# Redesigning a minibinder against a bacterial CDGSH domain protein

The target is a bacterial protein containing an iron-binding zinc finger domain of the CDGSH type. The sequence used here may be only part of the full protein.

Target sequence: MPKKQYRDYRGQAITIRFEPGRCIHAEECVKGAPAVFDAERRPWIDPDGDGADHVAAVIMRCPTGALQFERLDGGEAEPDAARCRVRVVEDGPLYVTGNLSLSHSGGERRMEKRVALCRCGASKNKPFCDNSHIETGFTDPAKVERTEEALEDDPGPGSLELSPAPDGPMLFTGPVLIQDGRGEACQVKSKGAFCRCGASGNKPFCDGSHRKVGFTAP

The site on the target spans strand residues Arg7, Tyr9 and Phe18, loop residues such as His25, Ala39, Arg42, Trp44, Lys124 and Asp130, and helical residues such as Pro20, Ser132, Ile134 and Glu135. The binder is a helical protein of 65 residues, which begins without a reliably predicted position on the target.

Starting binder: DKLELMIRAQYLFQRNRLQAFRGDKKALKELLKLYEEIMKEDFDPDVKKMIRDMYEFFKELMKKR

The two are predicted to dock like this:
């Protein structure tokens, strides 16, 4: 399958962008706006199938950024989130939200608001999750040690820079709240490294295990 | 159009891969429909072969589950 392929679906009030390589079938779209998102229809997305405010709200529930939108009616754009959060998904990826700057292969940076990051080591679309963790049987209870800094449930304002280290972890810089699999606030950090090889003994954080397992990735 | 078919097919392919891995036998039926649709279009033989190989892979996977 071609990488980074997407299509814009233009309606009267809203344009919807869909990037299938980033879709992990969370199904928020088909459940929340079935008149807009219908896999049995051609084209499968009809941006005029519901009110643009509702469509925008449904799209923002997508954890991966596979769906994006542009308002044509002067309505509210997807906001720049003042605070960044990482939720560790049990047996799955990291869900990251906020004002995100992500570099990936080729070194160019993309501005993102919602991404799902591979941490199992097996994605065919790294750094993004593609559900390979299910096929490889990746497991992690998504327990994160709680620290005193997380007591106020607020990392402070700021953007988060995400940069994969070649053959290594996802490096991060900027204020971020780390949440466990239940969504509980566990840590507030301003820099560090997330495991993306699947083998860390200190998940979700890197502990150097990527070297031991011969992990490769750009 | 050909782009829409590919975009929709990628969505359905990835959904059906997940469903098949979880033992949902309807996924093979949907993959067959997708394969038949792709084969009607003027795609490169490499693309058509890839889809056929994926169908056969999931067919064998479903036998083991």
């Amino acid at each position: 399958m071609p990488k980074k392929q997407y299509r814009d679906y233009r309606g009267q009030a809203i344009t919807i962008r869909f990037e299938p390589g980033r879709c992990i079938h969370a199904e928020e779209c088909v459940k929340g706006a079935p008149a807009v998102f219908d896999a049995e229809r051609r084209p499968w997305i009809d941006p005029d199938g519901d009110g643009a405010d509702h469509v925008a709200a449904v799209i923002m529930r997508c954890p991966t950024g596979a769906l994006q939108f542009e308002r044509l009616d002067g309505g509210e754009a997807e906001p720049d989130a003042a605070r960044c959060r990482v939720r560790v998904v049990e047996d799955g990826p990291l869900y990251v939200t906020g004002n995100l700057s992500l570099s990936h292969s080729g070194g160019e940076r993309r501005m993102e608001k919602r991404v799902a990051l591979c941490r199992c080591g097996a994605s065919k679309n790294k750094p993004f999750c593609d559900n390979s963790h299910i096929e490889t049987g990746f497991t992690d209870p998504a327990k994160v040690e709680r620290t005193e800094e997380a007591l106020e449930d607020d990392p402070g304002p700021g953007s988060l820079e995400l940069s994969p280290a070649p053959d290594g972890p996802m490096l991060f810089t900027g204020p971020v709240l780390i949440q466990d699999g239940r969504g509980e606030a566990c840590q507030v950090k301003s820099k560090g490294a997330f495991c993306r090889c699947g083998a860390s003994g200190n998940k979700p954080f890197c502990d150097g295990s990527h070297r031991k397992v011969g992990f490769t990735a750009p | 159009d050909k782009l829409e078919l590919m975009i929709r097919a990628q969505y359905l392919f990835q959904r059906n891969r997940l469903q098949a891995f979880r033992g949902d036998k309807k996924a093979l039926k949907e993959l067959l429909k997708l394969y038949e649709e792709i084969m009607k279009e003027d795609f490169d033989p490499d693309v058509k072969k890839m889809i056929r190989d994926m169908y056969e892979f999931f067919k064998e996977l479903m036998k083991k589950r």

All structures and binding effects described here are predicted by computation, and none is measured. Each mutant carries replacements chosen by a script and is compared with its parent, the best design up to that point. Replacements are always in the binder.

## L5E/R15K

Q: True or false: compared with the parent, L5E/R15K changes predicted binding very little.

A: False; predicted binding improves, and this mutant becomes the parent. The binder now takes up a definite position. Lys15, in its first helix, rests against target His25 and makes a backbone hydrogen bond with it. Glu5, in the same helix, has no consistent partner. With no reliable earlier structure for comparison, the contacts cannot say which replacement matters.

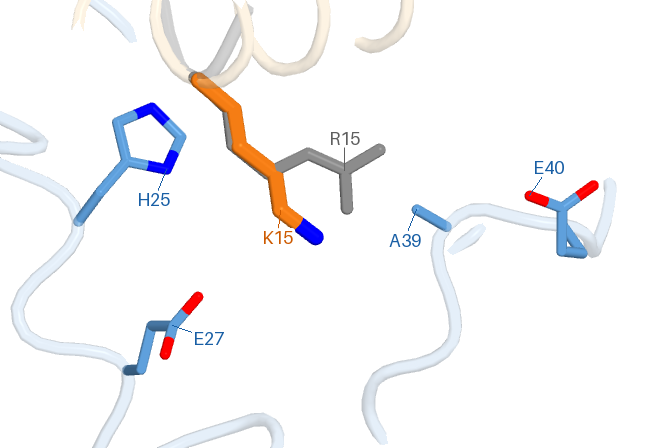
R15K near target His25, Glu27, Ala39 and Glu40, with the old side chain gray, the new one orange and target residues blue. The close-ups each come from a single predicted structure, whose polar contacts are dashed; the discussion ignores those that don't recur across predictions.

## Y11Q/Q14W/K15R/F21H

Q: Does Y11Q/Q14W/K15R/F21H strengthen predicted binding?

A: No, predicted binding gets far weaker, and the parent stays. In the parent's first helix, Tyr11 nestles among target Phe18, Cys23, His25, Ala39 and Trp44. Binder Gln14 hydrogen-bonds to the backbone of target Pro20, while Lys15 and Phe21 touch target His25 and Glu135, respectively. The mutant has no dependable placement. Glutamine probably cannot replace the broad aromatic surface of Tyr11, though any of the four changes could contribute.

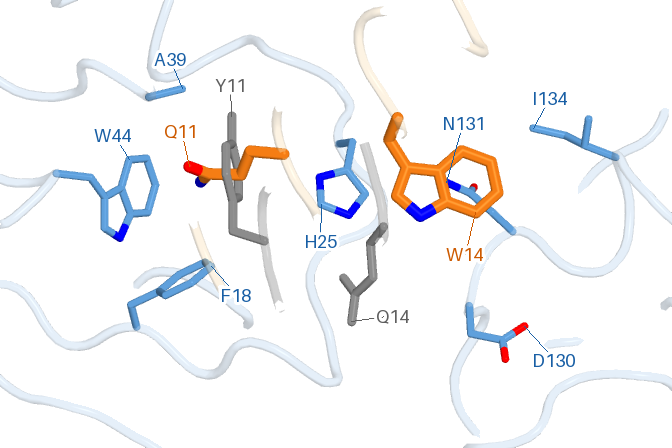
Y11Q/Q14W with target Phe18, His25, Ala39, Trp44 and Asp130.

## F21W/R22K

Q: Does F21W/R22K impair binding in the model?

A: Yes, modelled binding is severely impaired, so neither replacement is kept. In the parent's first helix, Phe21 lies against target Glu135 and Arg22 only grazes target Ile134. The mutant loses its defined position. The larger tryptophan ring may fit poorly, but these modest contacts do not explain so large a loss.

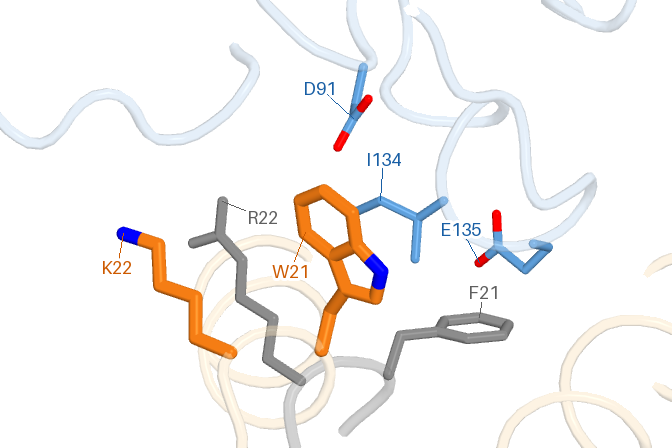
F21W/R22K with target Asp91, Ile134 and Glu135.

## I7S/R8W/Q14Y/R17H

Q: Is I7S/R8W/Q14Y/R17H predicted to be an improvement on the parent?

A: No, it is a large step backward and is dropped. All four first-helix positions touch the target in the parent. Ile7 sits against target Gln5, Tyr6, Phe18 and Pro20. Arg8 and Gln14 hydrogen-bond to the target backbone at Ala39 and Pro20, and Arg17 forms a salt bridge with target Glu135. The mutant cannot be placed reliably. Exchanging three flexible polar side chains for rings may disrupt those bonds, but no single cause is isolated.

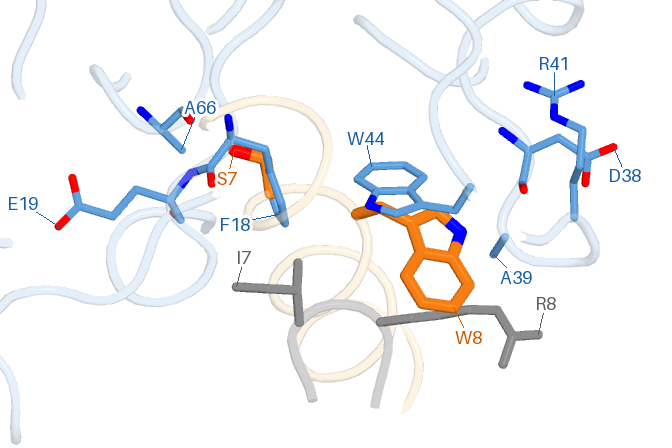
I7S/R8W laid onto the parent's pose, with target Phe18, Ala39, Arg41 and Trp44.

## E4D/K15Y/R17K/F21W

Q: Rate E4D/K15Y/R17K/F21W: helps, hurts, or neutral?

A: It hurts predicted binding, and the parent stands. The parent's Glu4, early in the first helix, pairs with target Arg7 and hydrogen-bonds to target Tyr9 and the Trp44 backbone. Aspartate keeps the charge with less reach. The other replacements alter the residues facing target His25 and Glu135. No convincing complex emerges, so it is unclear which contact gives way.

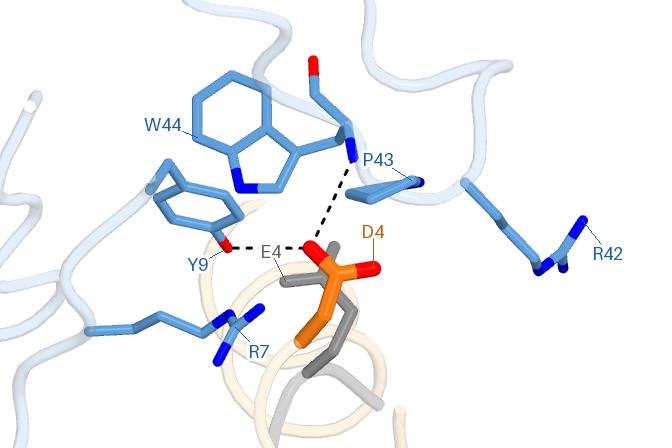
E4D with target Arg7, Tyr9, Arg42, Pro43 and Trp44.

## E4Y/Q14H

Q: Can E4Y/Q14H be regarded as beneficial for engaging the target?

A: No, it is predicted to be highly detrimental and is set aside. The binder no longer settles in a clear position. Tyrosine removes the carboxylate that Glu4 presents to target Arg7, Tyr9 and Trp44, and histidine may miss the bond from Gln14 to the backbone of target Pro20. Either could account for the loss.

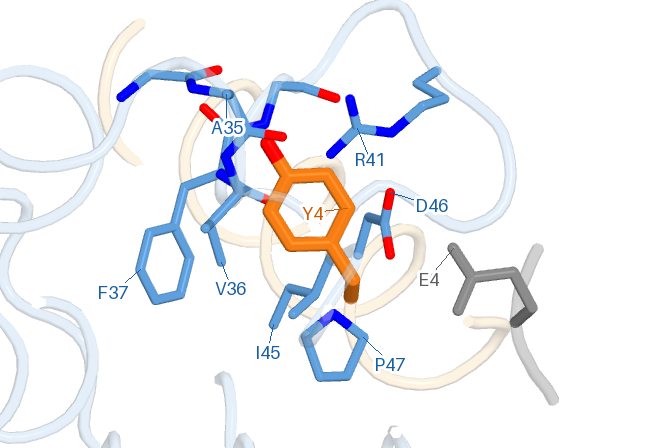
E4Y laid onto the parent's pose, with target Phe37, Asp38, Arg41 and Ile45.

## Q10N/R17I

Q: True or false: Q10N/R17I makes little difference to predicted binding.

A: False; predicted binding deteriorates sharply, and the parent is retained. In the parent's first helix, Gln10 leans on target Pro20 and Arg17 pairs with target Glu135. Asparagine is shorter than glutamine, and isoleucine cannot form a salt bridge. The missing charge pair is a plausible reason why the mutant has no trustworthy placement.

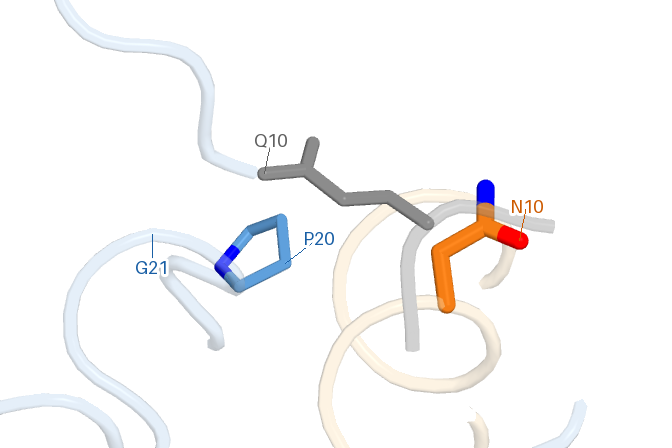
Q10N laid onto the parent's pose, with target Pro20 and Gly21.

## Q14R/M39Q

Q: Is Q14R/M39Q expected to strengthen binding?

A: Yes, predicted binding is much stronger, and this mutant becomes the parent. Arg14 keeps the hydrogen bond to the backbone of target Pro20 and also touches target Gly21. Binder position 39, in the second helix, has no lasting contact before or after. Elsewhere, binder Glu5 and Ile7 now meet target Arg42 and Arg7, and Arg17 bonds to the backbone of target Asp130. A long, flexible hydrogen-bond donor seems to suit position 14, although an indirect effect of M39Q remains possible.

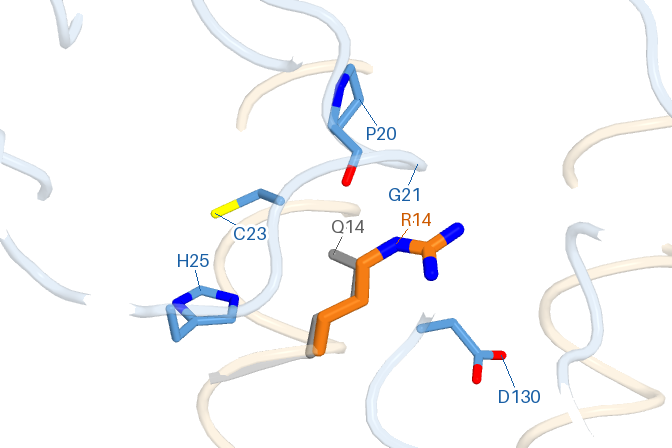
Q14R with target Pro20, Gly21, Cys23, His25 and Asp130.

## F21K/M50V

Q: Does F21K/M50V impair predicted binding?

A: Yes, badly, so both replacements are discarded. The parent's Phe21 covers target Ile134 and Glu135, while Met50, in the third helix, touches target Pro2 and Asn125. The mutant's position becomes uncertain. Lysine lacks a flat ring and valine lacks methionine's reach, so lost packing is a reasonable explanation.

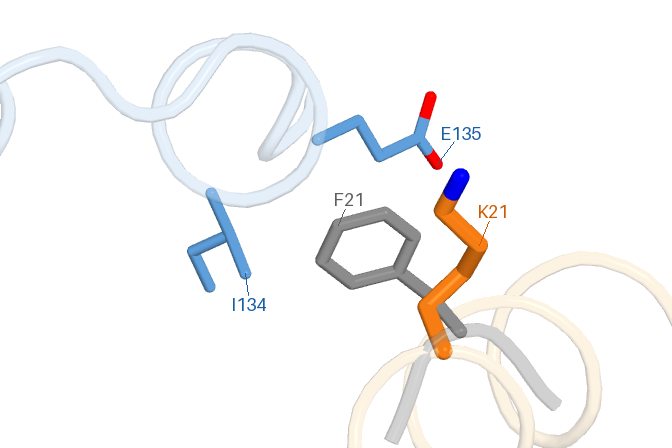
F21K with target Ile134 and Glu135.

## M54Q/F58T

Q: Is M54Q/F58T predicted to improve on the parent?

A: Yes, it is an improvement, and both third-helix replacements carry forward. Met54 rests against target Lys124 and Asp130; Gln54 keeps the first contact and hydrogen-bonds to Asp130. Thr58 sits against target Glu135, which Phe58 only brushes. Binder Arg17 gains a salt bridge with target Asp130 and Phe57 reaches target Ser132, while Asp46 leaves target Pro2. Polar side chains may suit this charged patch, but the two effects are not separated.

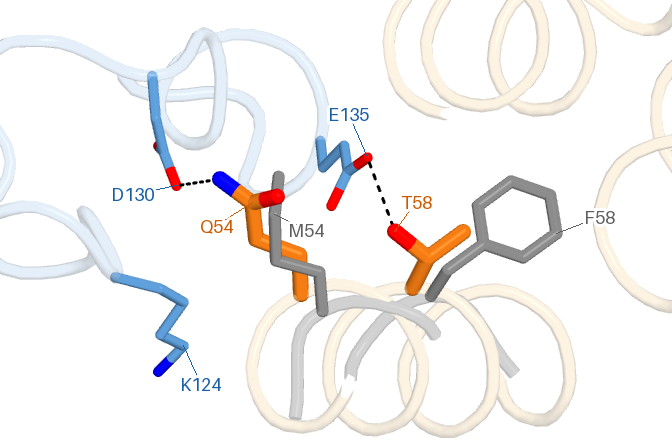
M54Q/F58T with target Lys124, Asp130 and Glu135.

## E4Y/D44R

Q: Rate E4Y/D44R: helps, hurts, or neutral?

A: It greatly hurts predicted binding and is not kept. Tyrosine again removes the acid facing target Arg7, Tyr9 and Trp44, and again no reliable complex forms. Binder Asp44, in a loop, touches target Lys3 in the parent, so arginine there could add repulsion. Two losses sharing E4Y cast suspicion on it without isolating it.

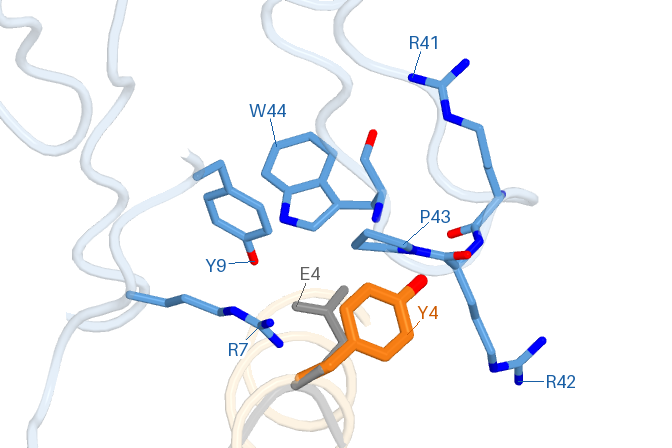
E4Y laid onto the parent's pose, with target Arg7, Tyr9, Pro43 and Trp44.

## L3N/I7S/T58F/L61N

Q: Can L3N/I7S/T58F/L61N be considered beneficial for binding?

A: Yes, it is predicted to be beneficial and becomes the parent. Ser7 trades isoleucine's packing against target Tyr6, Arg7, Phe18 and Pro20 for hydrogen bonds to target Tyr9 and Trp44. Binder Arg8 and Leu12 gain contacts with target Trp44 and Ala39, perhaps because the smaller residue lets the helix settle closer. I7S also appears in an earlier losing mutant, so its companions or the parent seem to matter.

Asn3, in the first helix, only skims target Arg7, where leucine packs. In the third helix, the restored Phe58 touches target Glu135, and Asn61 keeps that same partner but loses target Thr136. Binder Arg17 gives up its salt bridge with target Asp130. The gain belongs to the four replacements together.

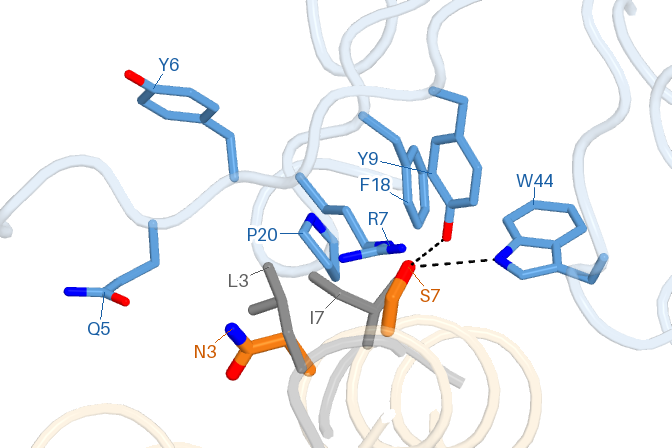
L3N/I7S with target Arg7, Tyr9, Phe18, Pro20 and Trp44.

## E4D/R17K/F21W/M50E

Q: True or false: E4D/R17K/F21W/M50E leaves predicted binding nearly unchanged.

A: False; predicted binding deteriorates, and the parent stays. Asp4 loses the salt bridge to target Arg7. Lys17 still pairs with target Glu135 but lacks arginine's hydrogen bonds to target Ser132 and the Asp130 backbone. Trp21 keeps phenylalanine's partners. Glu50 hardly reaches target Asn125, whereas Met50 lies against both it and Lys124.

Binder Asp53 and Phe58 also lose contacts, while Glu5 and Arg14 gain some. The sparser interactions at positions 17 and 50 are plausible causes, since lysine lacks arginine's branched array of donors and glutamate offers less nonpolar surface than methionine.

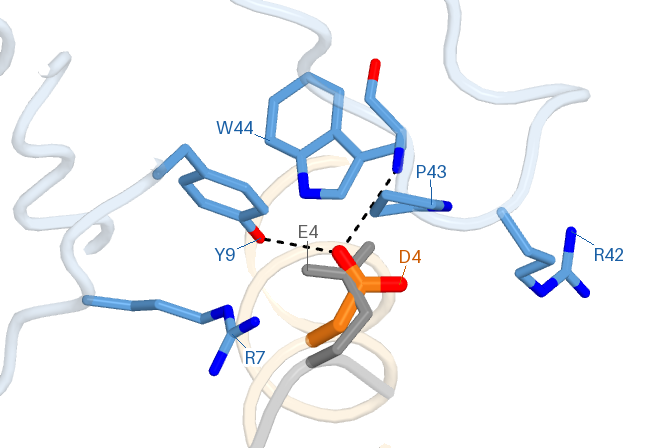
E4D with target Arg7, Tyr9, Arg42, Pro43 and Trp44.

## E4D/Q19L

Q: Does E4D/Q19L strengthen modelled binding?

A: No, modelled binding stays about the same, and the parent is retained. Asp4 loses the salt bridge to target Arg7 but keeps the hydrogen bonds to target Tyr9 and the Trp44 backbone. Binder position 19, in the first helix, has no regular partner either way. The Arg7 bridge therefore looks dispensable, though a new one between binder Asp46 and target Lys3 may compensate. This suggests that the earlier losses involving E4D owe more to its companions.

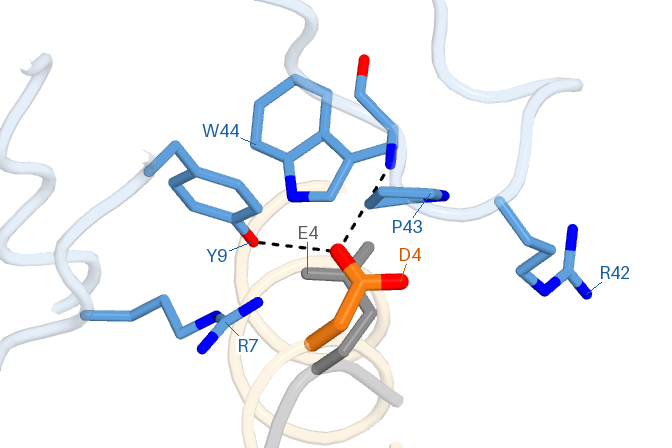
E4D beside target Arg7, Tyr9, Pro43 and Trp44.

## E4L/R17A

Q: Is E4L/R17A expected to impair binding?

A: Yes, predicted binding is severely impaired, and the mutant is dropped. The leucine side chain cannot make Glu4's bonds to target Arg7, Tyr9 and Trp44, nor can alanine make Arg17's to target Asp130, Ser132 and Glu135. Removing polar anchors at both ends of the site probably explains why the binder finds no clear position.

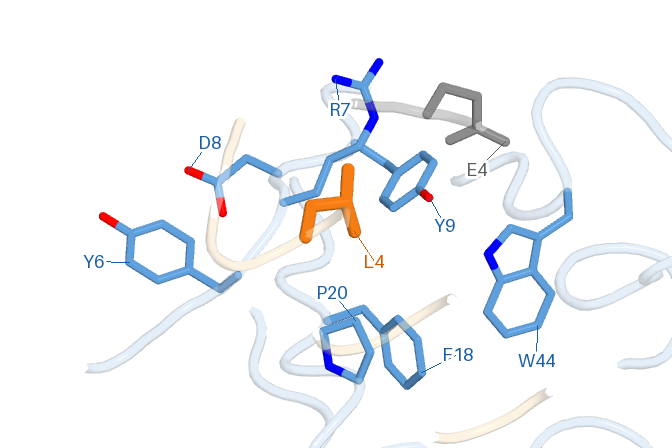
E4L laid onto the parent's pose, with target Arg7, Tyr9, Phe18 and Trp44.

## D1Y/E4H/R8E/R22M

Q: Is D1Y/E4H/R8E/R22M predicted to be better than the parent?

A: No, it is a long step backward, and the parent stands. The parent's N-terminal Asp1 and Glu4 both pair with target Arg7, and both charges are removed. Binder Arg8 lies near the like-charged target Arg42, so glutamate might seem attractive, but its side chain cannot donate arginine's hydrogen bond to the backbone of target Ala39. Binder Arg22 has only a glancing contact with target Ile134 to lose. The mutant has no credible placement, and the causes cannot be separated.

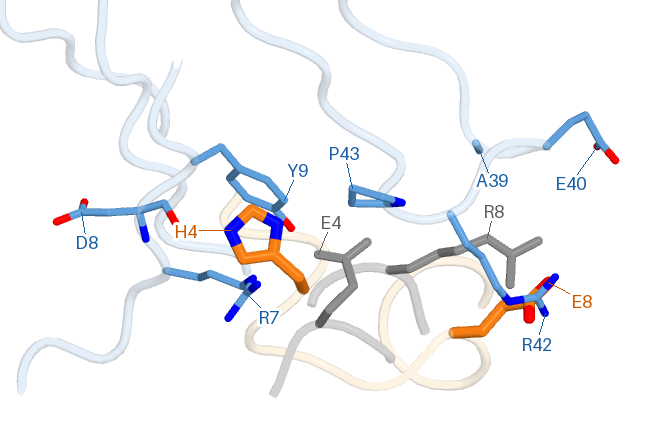
E4H/R8E laid onto the parent's pose, with target Arg7, Tyr9, Ala39 and Arg42.

## The resulting design

The best design overall is the L3N/I7S/T58F/L61N mutant. Relative to the start it carries L3N/L5E/I7S/Q14R/R15K/M39Q/M54Q/L61N. It is predicted to bind far better, with a confidently modelled interface.

Final binder: DKNEEMSRAQYLFRKNRLQAFRGDKKALKELLKLYEEIQKEDFDPDVKKMIRDQYEFFKENMKKR

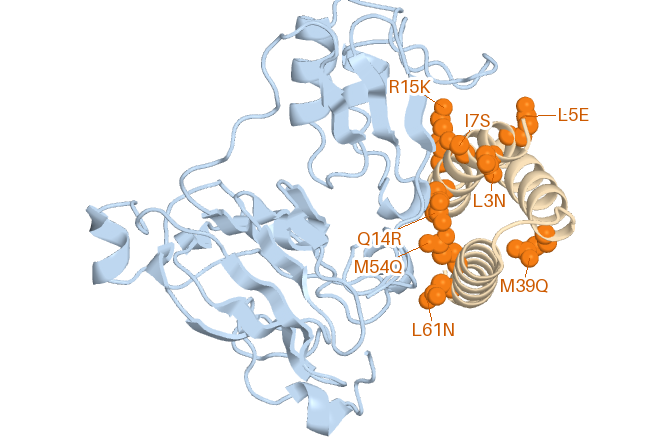
The whole final complex, with the target pale blue, the binder pale orange and side chains that differ from the start as orange spheres.

## What this target wants from a binder

The predictions favor a first helix with two polar anchors. One is an acid at position 4, glutamate or aspartate, bonding to target Tyr9 and Trp44. The other is arginine at 17, reaching target Asp130, Ser132 and Glu135. Between them, the favored binder has a small hydrogen-bonding serine at 7, an aromatic Tyr11 among target Phe18, His25 and Trp44, arginines at 8 and 14 that bond to the target backbone, and Lys15 against target His25.

Further on, the predictions favor Phe21 against target Ile134 and Glu135. The third helix supplies packing from Met50 and Phe57 around target Lys124, and a hydrogen bond from Gln54 to target Asp130.

The predictions disfavor mutants that remove the acid at 4, replace Arg8, Tyr11, Arg17, Phe21 or Met50, or put a ring at 14. Every mutant changes several residues at once, so each of these preferences is an inference.